# A nanobody against an Actinomycetes META domain protein

The surface that the nanobody covered on this Actinomycetes META domain protein combined a group of short strands with neighboring loops rich in acidic residues. All structures and effects on binding described here were computed, and nothing was tested at the bench.

Target sequence: MSIRGLAVSALMVSALLLPGCSSATSPVDDWGVDEPGQPQLTLSEDGRLSGTDGCNRLMGSWEEAGDSIQLSGIASTLMACEGVDTWLSGAQSLKVDGDTLHVFDAGGRELGTLRRH

Starting nanobody: QVQLVESGGSLVQPGGSLRLSCAASGRTFSARAMGWFRQAPGKEREFVAAINWKTGKTNYADSAKGRFTLSRDNTKNTVYLQMNSLKPDDTAVYYCAAATFPSVTGRPEWYDYWGQGTQVTVSS

Structure prediction before any mutation:
């Protein structure tokens, strides 16, 4: 667990999370790795997101909703890339767990994870 | 919005050197990667080099490796491209570009902001 303003090292990011979470638990960061074919997602303080699913450029918006982060207005370029698993393009919601970003589809199924960059 | 202003383009003889600068400014500077592309007449825009703003990781096109060096100055929000051993094939308009996620990719569609360009001409 990363350091927070409340210095919580355990997964006690409970249902009573207060506004102003530490930067260590903040969704605002760069997620994923800068390598060919690998997914990346950057969440900005102004509610925008940008990145790639490893093949296509992704852009959109994000908003915190309780314990989860909801994505909206997701736009993508439309290229085909042989051998690239573009699983991030299915993302509809996220959950932050320290340095791990859990990514879910519209049905609530976990698609994958990204590490805090 | 980020504004990118290039400088340093000039006419030089083959074998010469130039240093290009790109200063970033705007309401809030938020670039995650910055780099250089170039475009010769009648050709597509071609990747030259990019640097990850946070980590300093660099990526160079094959045509630039060993001859060009990209560096940054965080305090001035500026990237520099040192170009040595210039060849006539390096003649192009050089564009500074910036991305909103930290990728040093050579794909121009990954870059959100572009400068106006600076002309580099390598000729005797």
């Amino acid at each position: 667990m990363s350091i927070r303003g409340l210095a919580v090292s355990a997964l006690m990011v409970s249902a009573l999370l207060l506004p102003g979470c530490s930067s260590a638990t903040s969704p605002v960061d760069d997620w994923g790795v800068d390598e060919p074919g690998q997914p990346q997602l950057t969440l900005s303080e102004d509610g925008r997101l940008s990145g790639t699913d490893g093949c296509n450029r992704l852009m959109g918006s994000w908003e915190e909703a309780g314990d989860s982060i909801q994505l909206s207005g997701i736009a993508s370029t439309l290229m085909a890339c042989e051998g690239v698993d573009t699983w991030l393009s299915g993302a509809q919601s996220l959950k932050v767990d320290g340095d791990t970003l859990h990514v879910f589809d519209a049905g609530g199924r976990e698609l994958g994870t990204l590490r805090r960059h | 919005q980020v504004q990118l202003v290039e400088s340093g383009g000039s006419l030089v003889q083959p074998g010469g050197s130039l240093r290009l600068s790109c200063a970033a400014s705007g309401r809030t500077f938020s670039a995650r990667a910055m780099g250089w592309f170039r475009q010769a007449p009648g050709k597509e825009r071609e990747f030259v080099a990019a640097i990850n703003w946070k980590t300093g990781k660099t990526n160079y096109a094959d045509s630039a490796k060993g001859r060009f060096t990209l560096s940054r100055d965080n305090t001035k929000n500026t990237v520099y491209l040192q170009m040595n051993s210039l060849k006539p094939d390096d003649t192009a308009v050089y564009y500074c570009a910036a991305a909103t996620f930290p990728s040093v990719t050579g794909r121009p569609e990954w870059y959100d902001y572009w400068g106006q360009g600076t002309q580099v001409t390598v000729s005797s």

Residues are numbered sequentially along each chain, without an antibody scheme. Each design was compared with the parent sequence, meaning the best one up to that point.

## The acidic edge

The first design changed P to M at position 102 in CDR3. The proline lay against target D30, and its backbone hydrogen-bonded to target Q40. The predicted ranking was essentially unchanged, so the parent sequence stayed. Methionine kept those contacts and also packed against target Q40 and H117, while binder N52 gained a hydrogen bond to target D34. However, binder S103 and V104 lost their bonds to D34 and binder F101 left Q40, so gains and losses probably canceled.

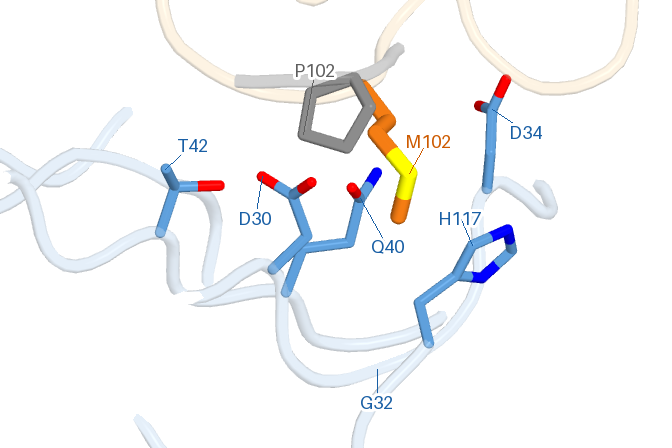
P to M at position 102 near target D30, Q40 and H117, with the old side chain gray, the new one orange and target residues blue. In every panel, a dashed line is a polar contact in that particular model; the discussion ignores those that don't recur across predictions.

In CDR2, K to S at position 54 replaced a lysine that formed a salt bridge with target D29. This substitution was expected to reduce affinity sharply and was dropped. The model could not place the variant reliably. Serine is short and uncharged, so the acidic edge probably lost an important partner.

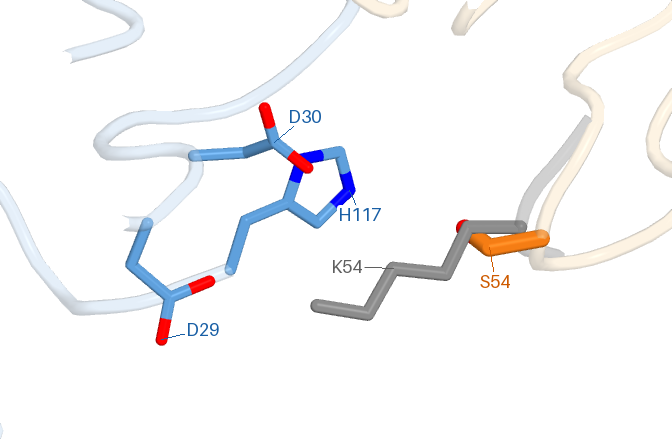
K to S at position 54, overlaid on the parent's pose, near target D29 and D30.

## CDR1 and the CDR3 contacts

A to I at position 31 altered a CDR1 residue with no stable target contact. The design ranked better and became the parent sequence. Isoleucine made no stable contact either, but binder R27 gained a salt bridge with target D46. The larger side chain may have shifted CDR1 toward the target.

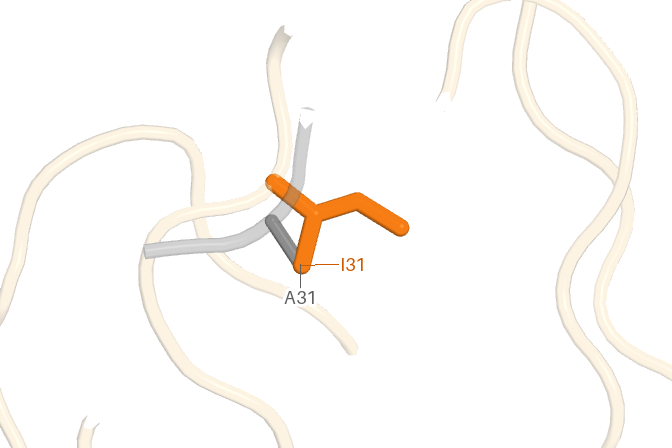
A to I at position 31, with no target residue close enough to draw.

The next design paired S to D at position 103 with R to S at position 107, both in CDR3. The serine hydrogen-bonded to target D34, while the arginine bonded to the backbone of target C55 and rested on M79. It scored far below the parent sequence, with no dependable binding arrangement. Aspartate could repel D34, and serine lacks arginine's reach, but their effects could not be separated.

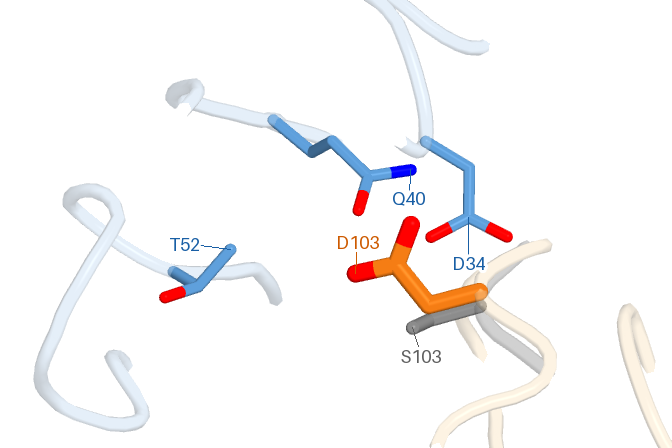
S to D at position 103, overlaid on the parent's pose, near target D34, Q40 and T52.

A to V at position 33 enlarged a CDR1 residue that made no lasting contact with the target. It came out far behind in the prediction, and its placement was uncertain. Valine's branched side chain may have crowded the nanobody's own loops.

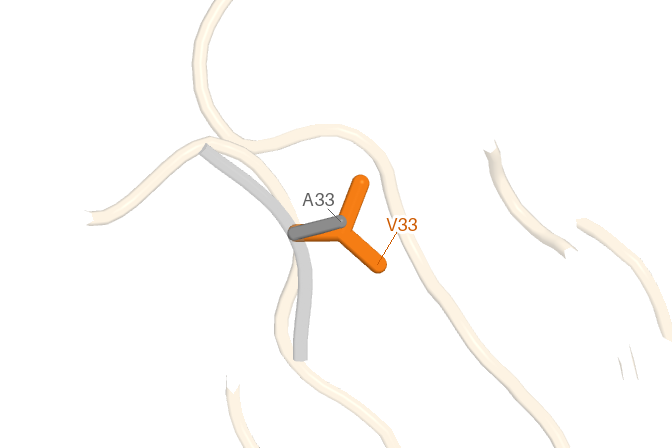
A to V at position 33, with no target residue within drawing range.

Y to K at position 111 came together with D to F at position 112 in CDR3. The tyrosine only grazed target R57, whereas the aspartate formed a salt bridge with it. The pair was expected to hurt binding greatly, and the model settled on no reliable complex. Removing a negative charge and adding a positive one near an arginine plausibly explained this, though either substitution could have dominated.

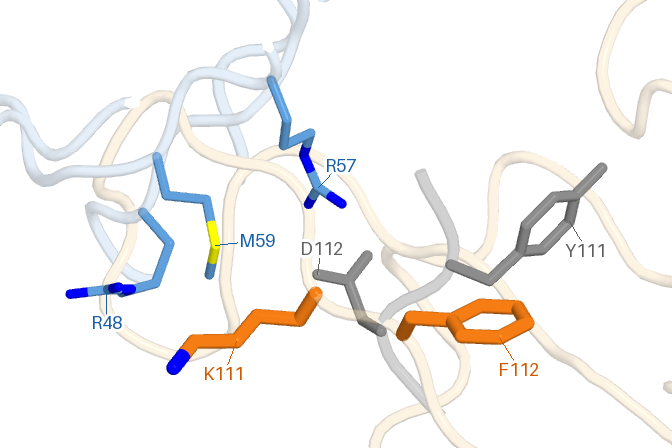
Y to K at position 111 and D to F at position 112, overlaid on the parent's pose, near target R48, R57 and M59.

Another design combined F to L at position 29 in CDR1 with P to M at position 102. The phenylalanine brushed target D46, and the proline still met target D30 and Q40. This combination was expected to enhance affinity, and both substitutions were carried forward. Leucine had no stable contact, while methionine packed against target D30, D34, Q40 and H117, keeping the backbone bond to Q40. Binder R27 and R32 gained packing on target D46 and D30, respectively, and binder N52 bonded to D34. Binder T100, F101 and S103 each lost some contact. Methionine alone had been neutral in an earlier background and leucine was never tried alone, so neither could take the credit.

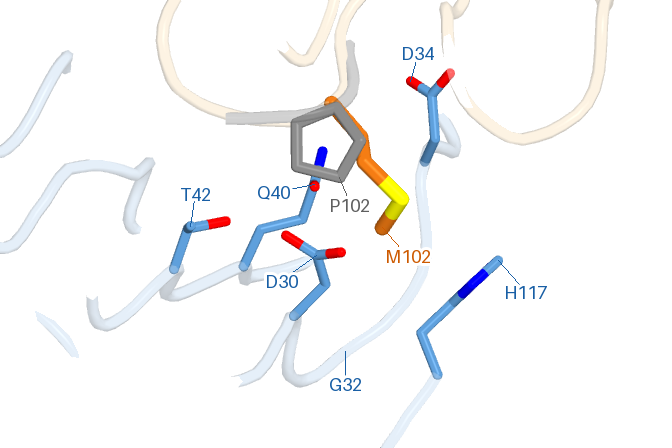
P to M at position 102 near target D30, D34, Q40 and H117.

A to V at position 33 was then tried in this new parent sequence, where the alanine still lacked a stable target contact. The design ranked far worse. Valine added no contact, binder N52 lost its bond to target D34, and binder K54 lost its salt bridge with target D29. This suggested that extra bulk here disturbed CDR2.

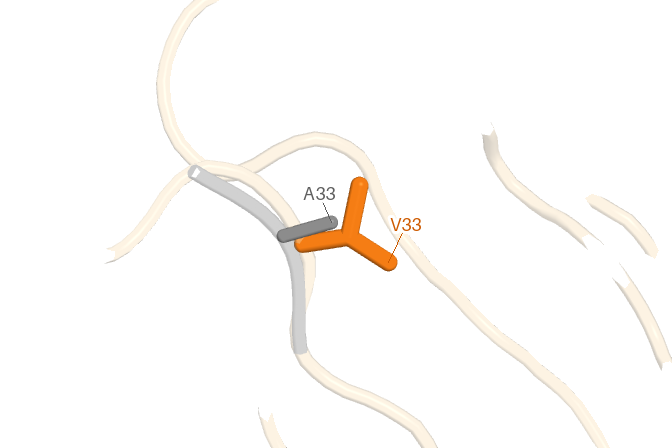
A to V at position 33, with no target residue nearby to show.

## The strand surface and its surroundings

F to W at position 101 changed the CDR3 ring that lay across target S50, G51, T52 and R57. Affinity was expected to fall steeply. Tryptophan covered the same patch and reached target Q40, but binder T100 lost its hydrogen bond to target S50, and binder R27 and R32 lost packing. Glycine leaves room for a ring to lie close to a strand, but the larger ring probably displaced its neighbors.

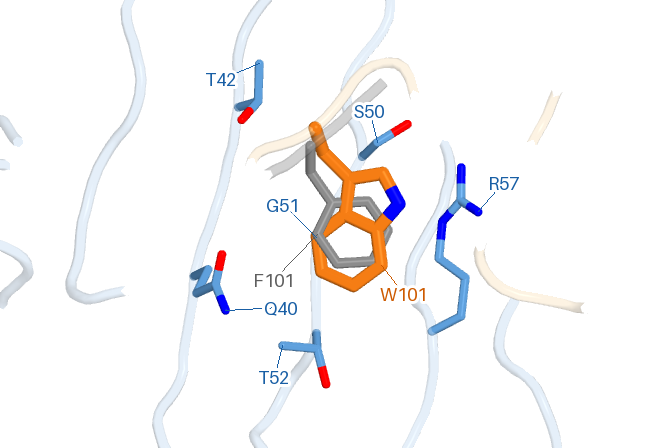
F to W at position 101 over target Q40, S50, G51, T52 and R57.

A to V at position 33 was next combined with A to L at position 99 in CDR3. Neither alanine touched the target consistently. The design scored far below the parent sequence. Neither new residue made a stable contact, so the contacts offered no explanation. Valine alone had already been costly, leaving leucine's effect unknown.

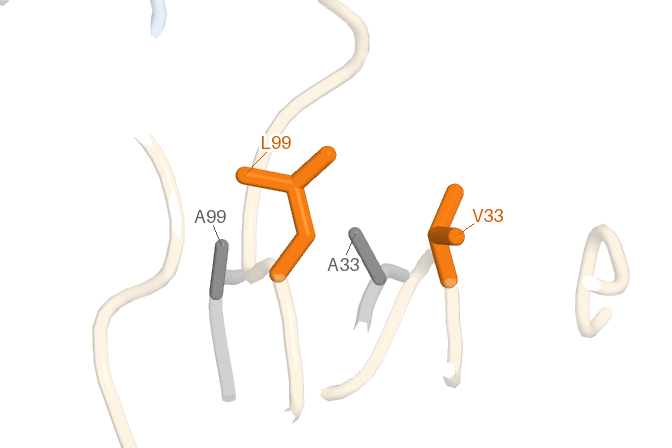
A to V at position 33 and A to L at position 99, with no target residue close enough to draw.

D to A at position 112 replaced the salt-bridge partner of target R57 on its own. This was expected to hurt binding badly. Alanine scarcely reached R57, and binder W110 lost its backbone bond to that residue, although binder E109 gained packing on target M79. Together with the earlier phenylalanine design, this suggested that the negative charge anchored this end of CDR3.

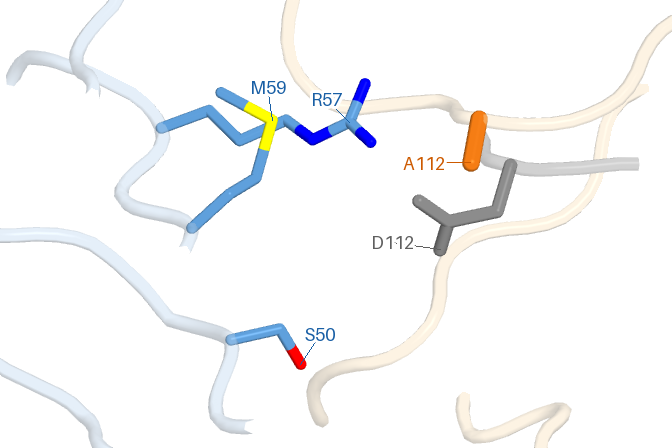
D to A at position 112 near target S50, R57 and M59.

T to N at position 100 was paired with W to E at position 110. The threonine hydrogen-bonded to target S50, while the tryptophan packed against target T52 and R57 and bonded to R57 through its backbone. The pair came out far behind in the prediction. Asparagine only skimmed target T42 and S50, glutamate kept just the backbone bond, and binder R27 lost packing on target D46. Lost hydrogen bonding or lost aromatic packing could each have contributed.

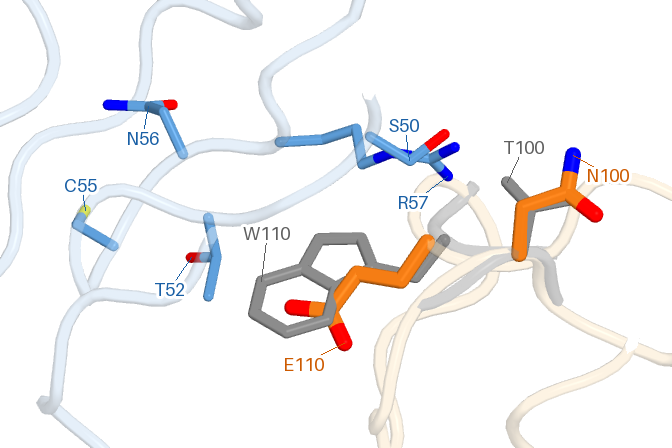
T to N at position 100 and W to E at position 110 near target S50, T52, N56 and R57.

F to T at position 101 put a small polar residue in place of the ring covering target S50, G51, T52 and R57. The design ranked far worse and could not be positioned with confidence. Threonine probably covered too little of a patch where tryptophan had seemed too large.

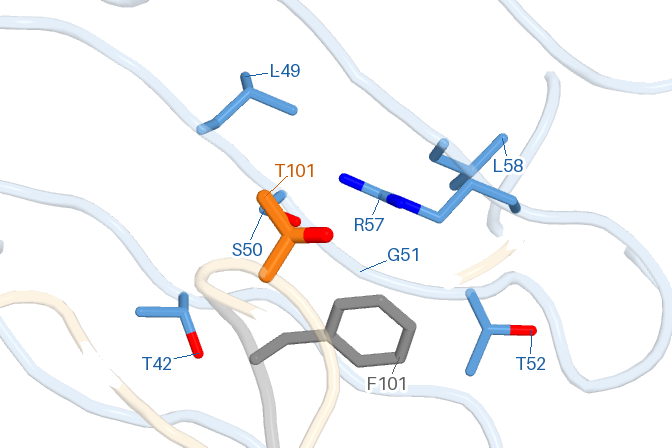
F to T at position 101, overlaid on the parent's pose, near target S50, G51, T52 and R57.

## CDR2 and target D34

N to R at position 52 replaced an asparagine that hydrogen-bonded to target D34. It scored below the parent sequence. Arginine packed against D34 and formed a salt bridge with it, but binder K54 lost its bridges to target D29 and D30, and binder R27 lost packing on target D46. The broad guanidinium group may have pushed K54 out of place.

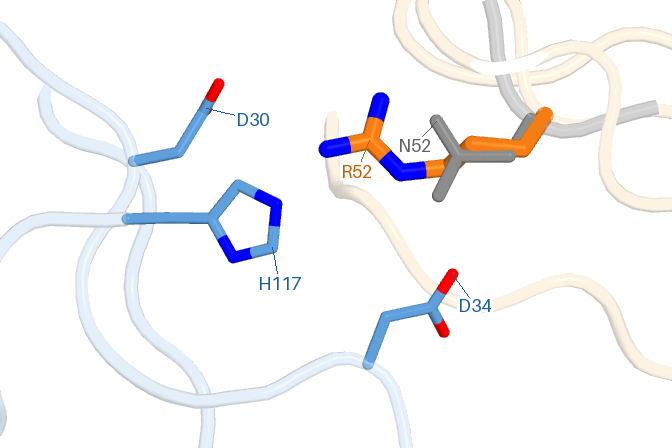
N to R at position 52 near target D30, D34 and H117.

N to K at position 52 replaced the same partner of target D34. This substitution was expected to help binding and was kept. Lysine formed a salt bridge with D34 while binder K54 stayed paired with target D30. Binder S103 gained a backbone bond to target Q40, and binder W110 gained packing on target C55 and N56. Binder R27 lost target D46, and binder K57 lost its bond to the D34 backbone. Since arginine carried the same charge, lysine's slimmer shape probably made the difference.

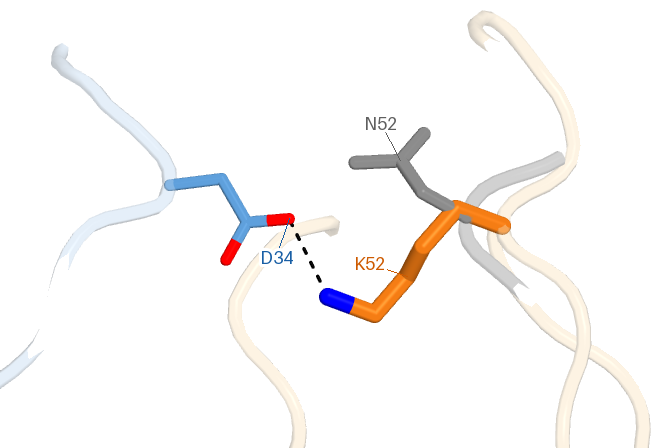
N to K at position 52 beside target D34.

## The whole interface

The best design carried F to L at position 29, A to I at position 31, N to K at position 52 and P to M at position 102. It ranked far better than the start, and its interface was predicted with confidence.

Final nanobody: QVQLVESGGSLVQPGGSLRLSCAASGRTLSIRAMGWFRQAPGKEREFVAAIKWKTGKTNYADSAKGRFTLSRDNTKNTVYLQMNSLKPDDTAVYYCAAATFMSVTGRPEWYDYWGQGTQVTVSS

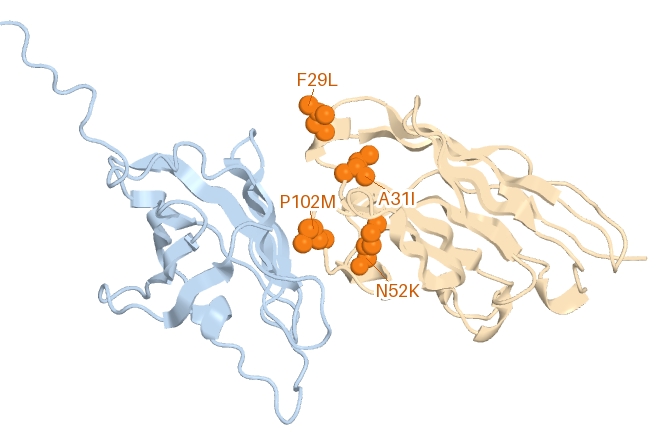
The final complex, with the target pale blue, the binder pale orange and the substituted side chains as orange spheres.

The predictions favored positive charges along the target's acidic edge: binder R32 and K54 at D30, and K52 at D34. On the strands, they favored binder F101 over target G51, D112 paired with target R57, and W110 packed nearby. Designs that kept the small hydroxyl residues T100 and S103 and the long R107 also fared better, though these, like W110, were only changed in pairs. Binder M102 fitted against target D30, Q40 and H117, without a demonstrated benefit of its own.

The predictions argued against removing the charge at binder position 54 or 112, enlarging or shrinking F101, and placing arginine at position 52 or valine at position 33.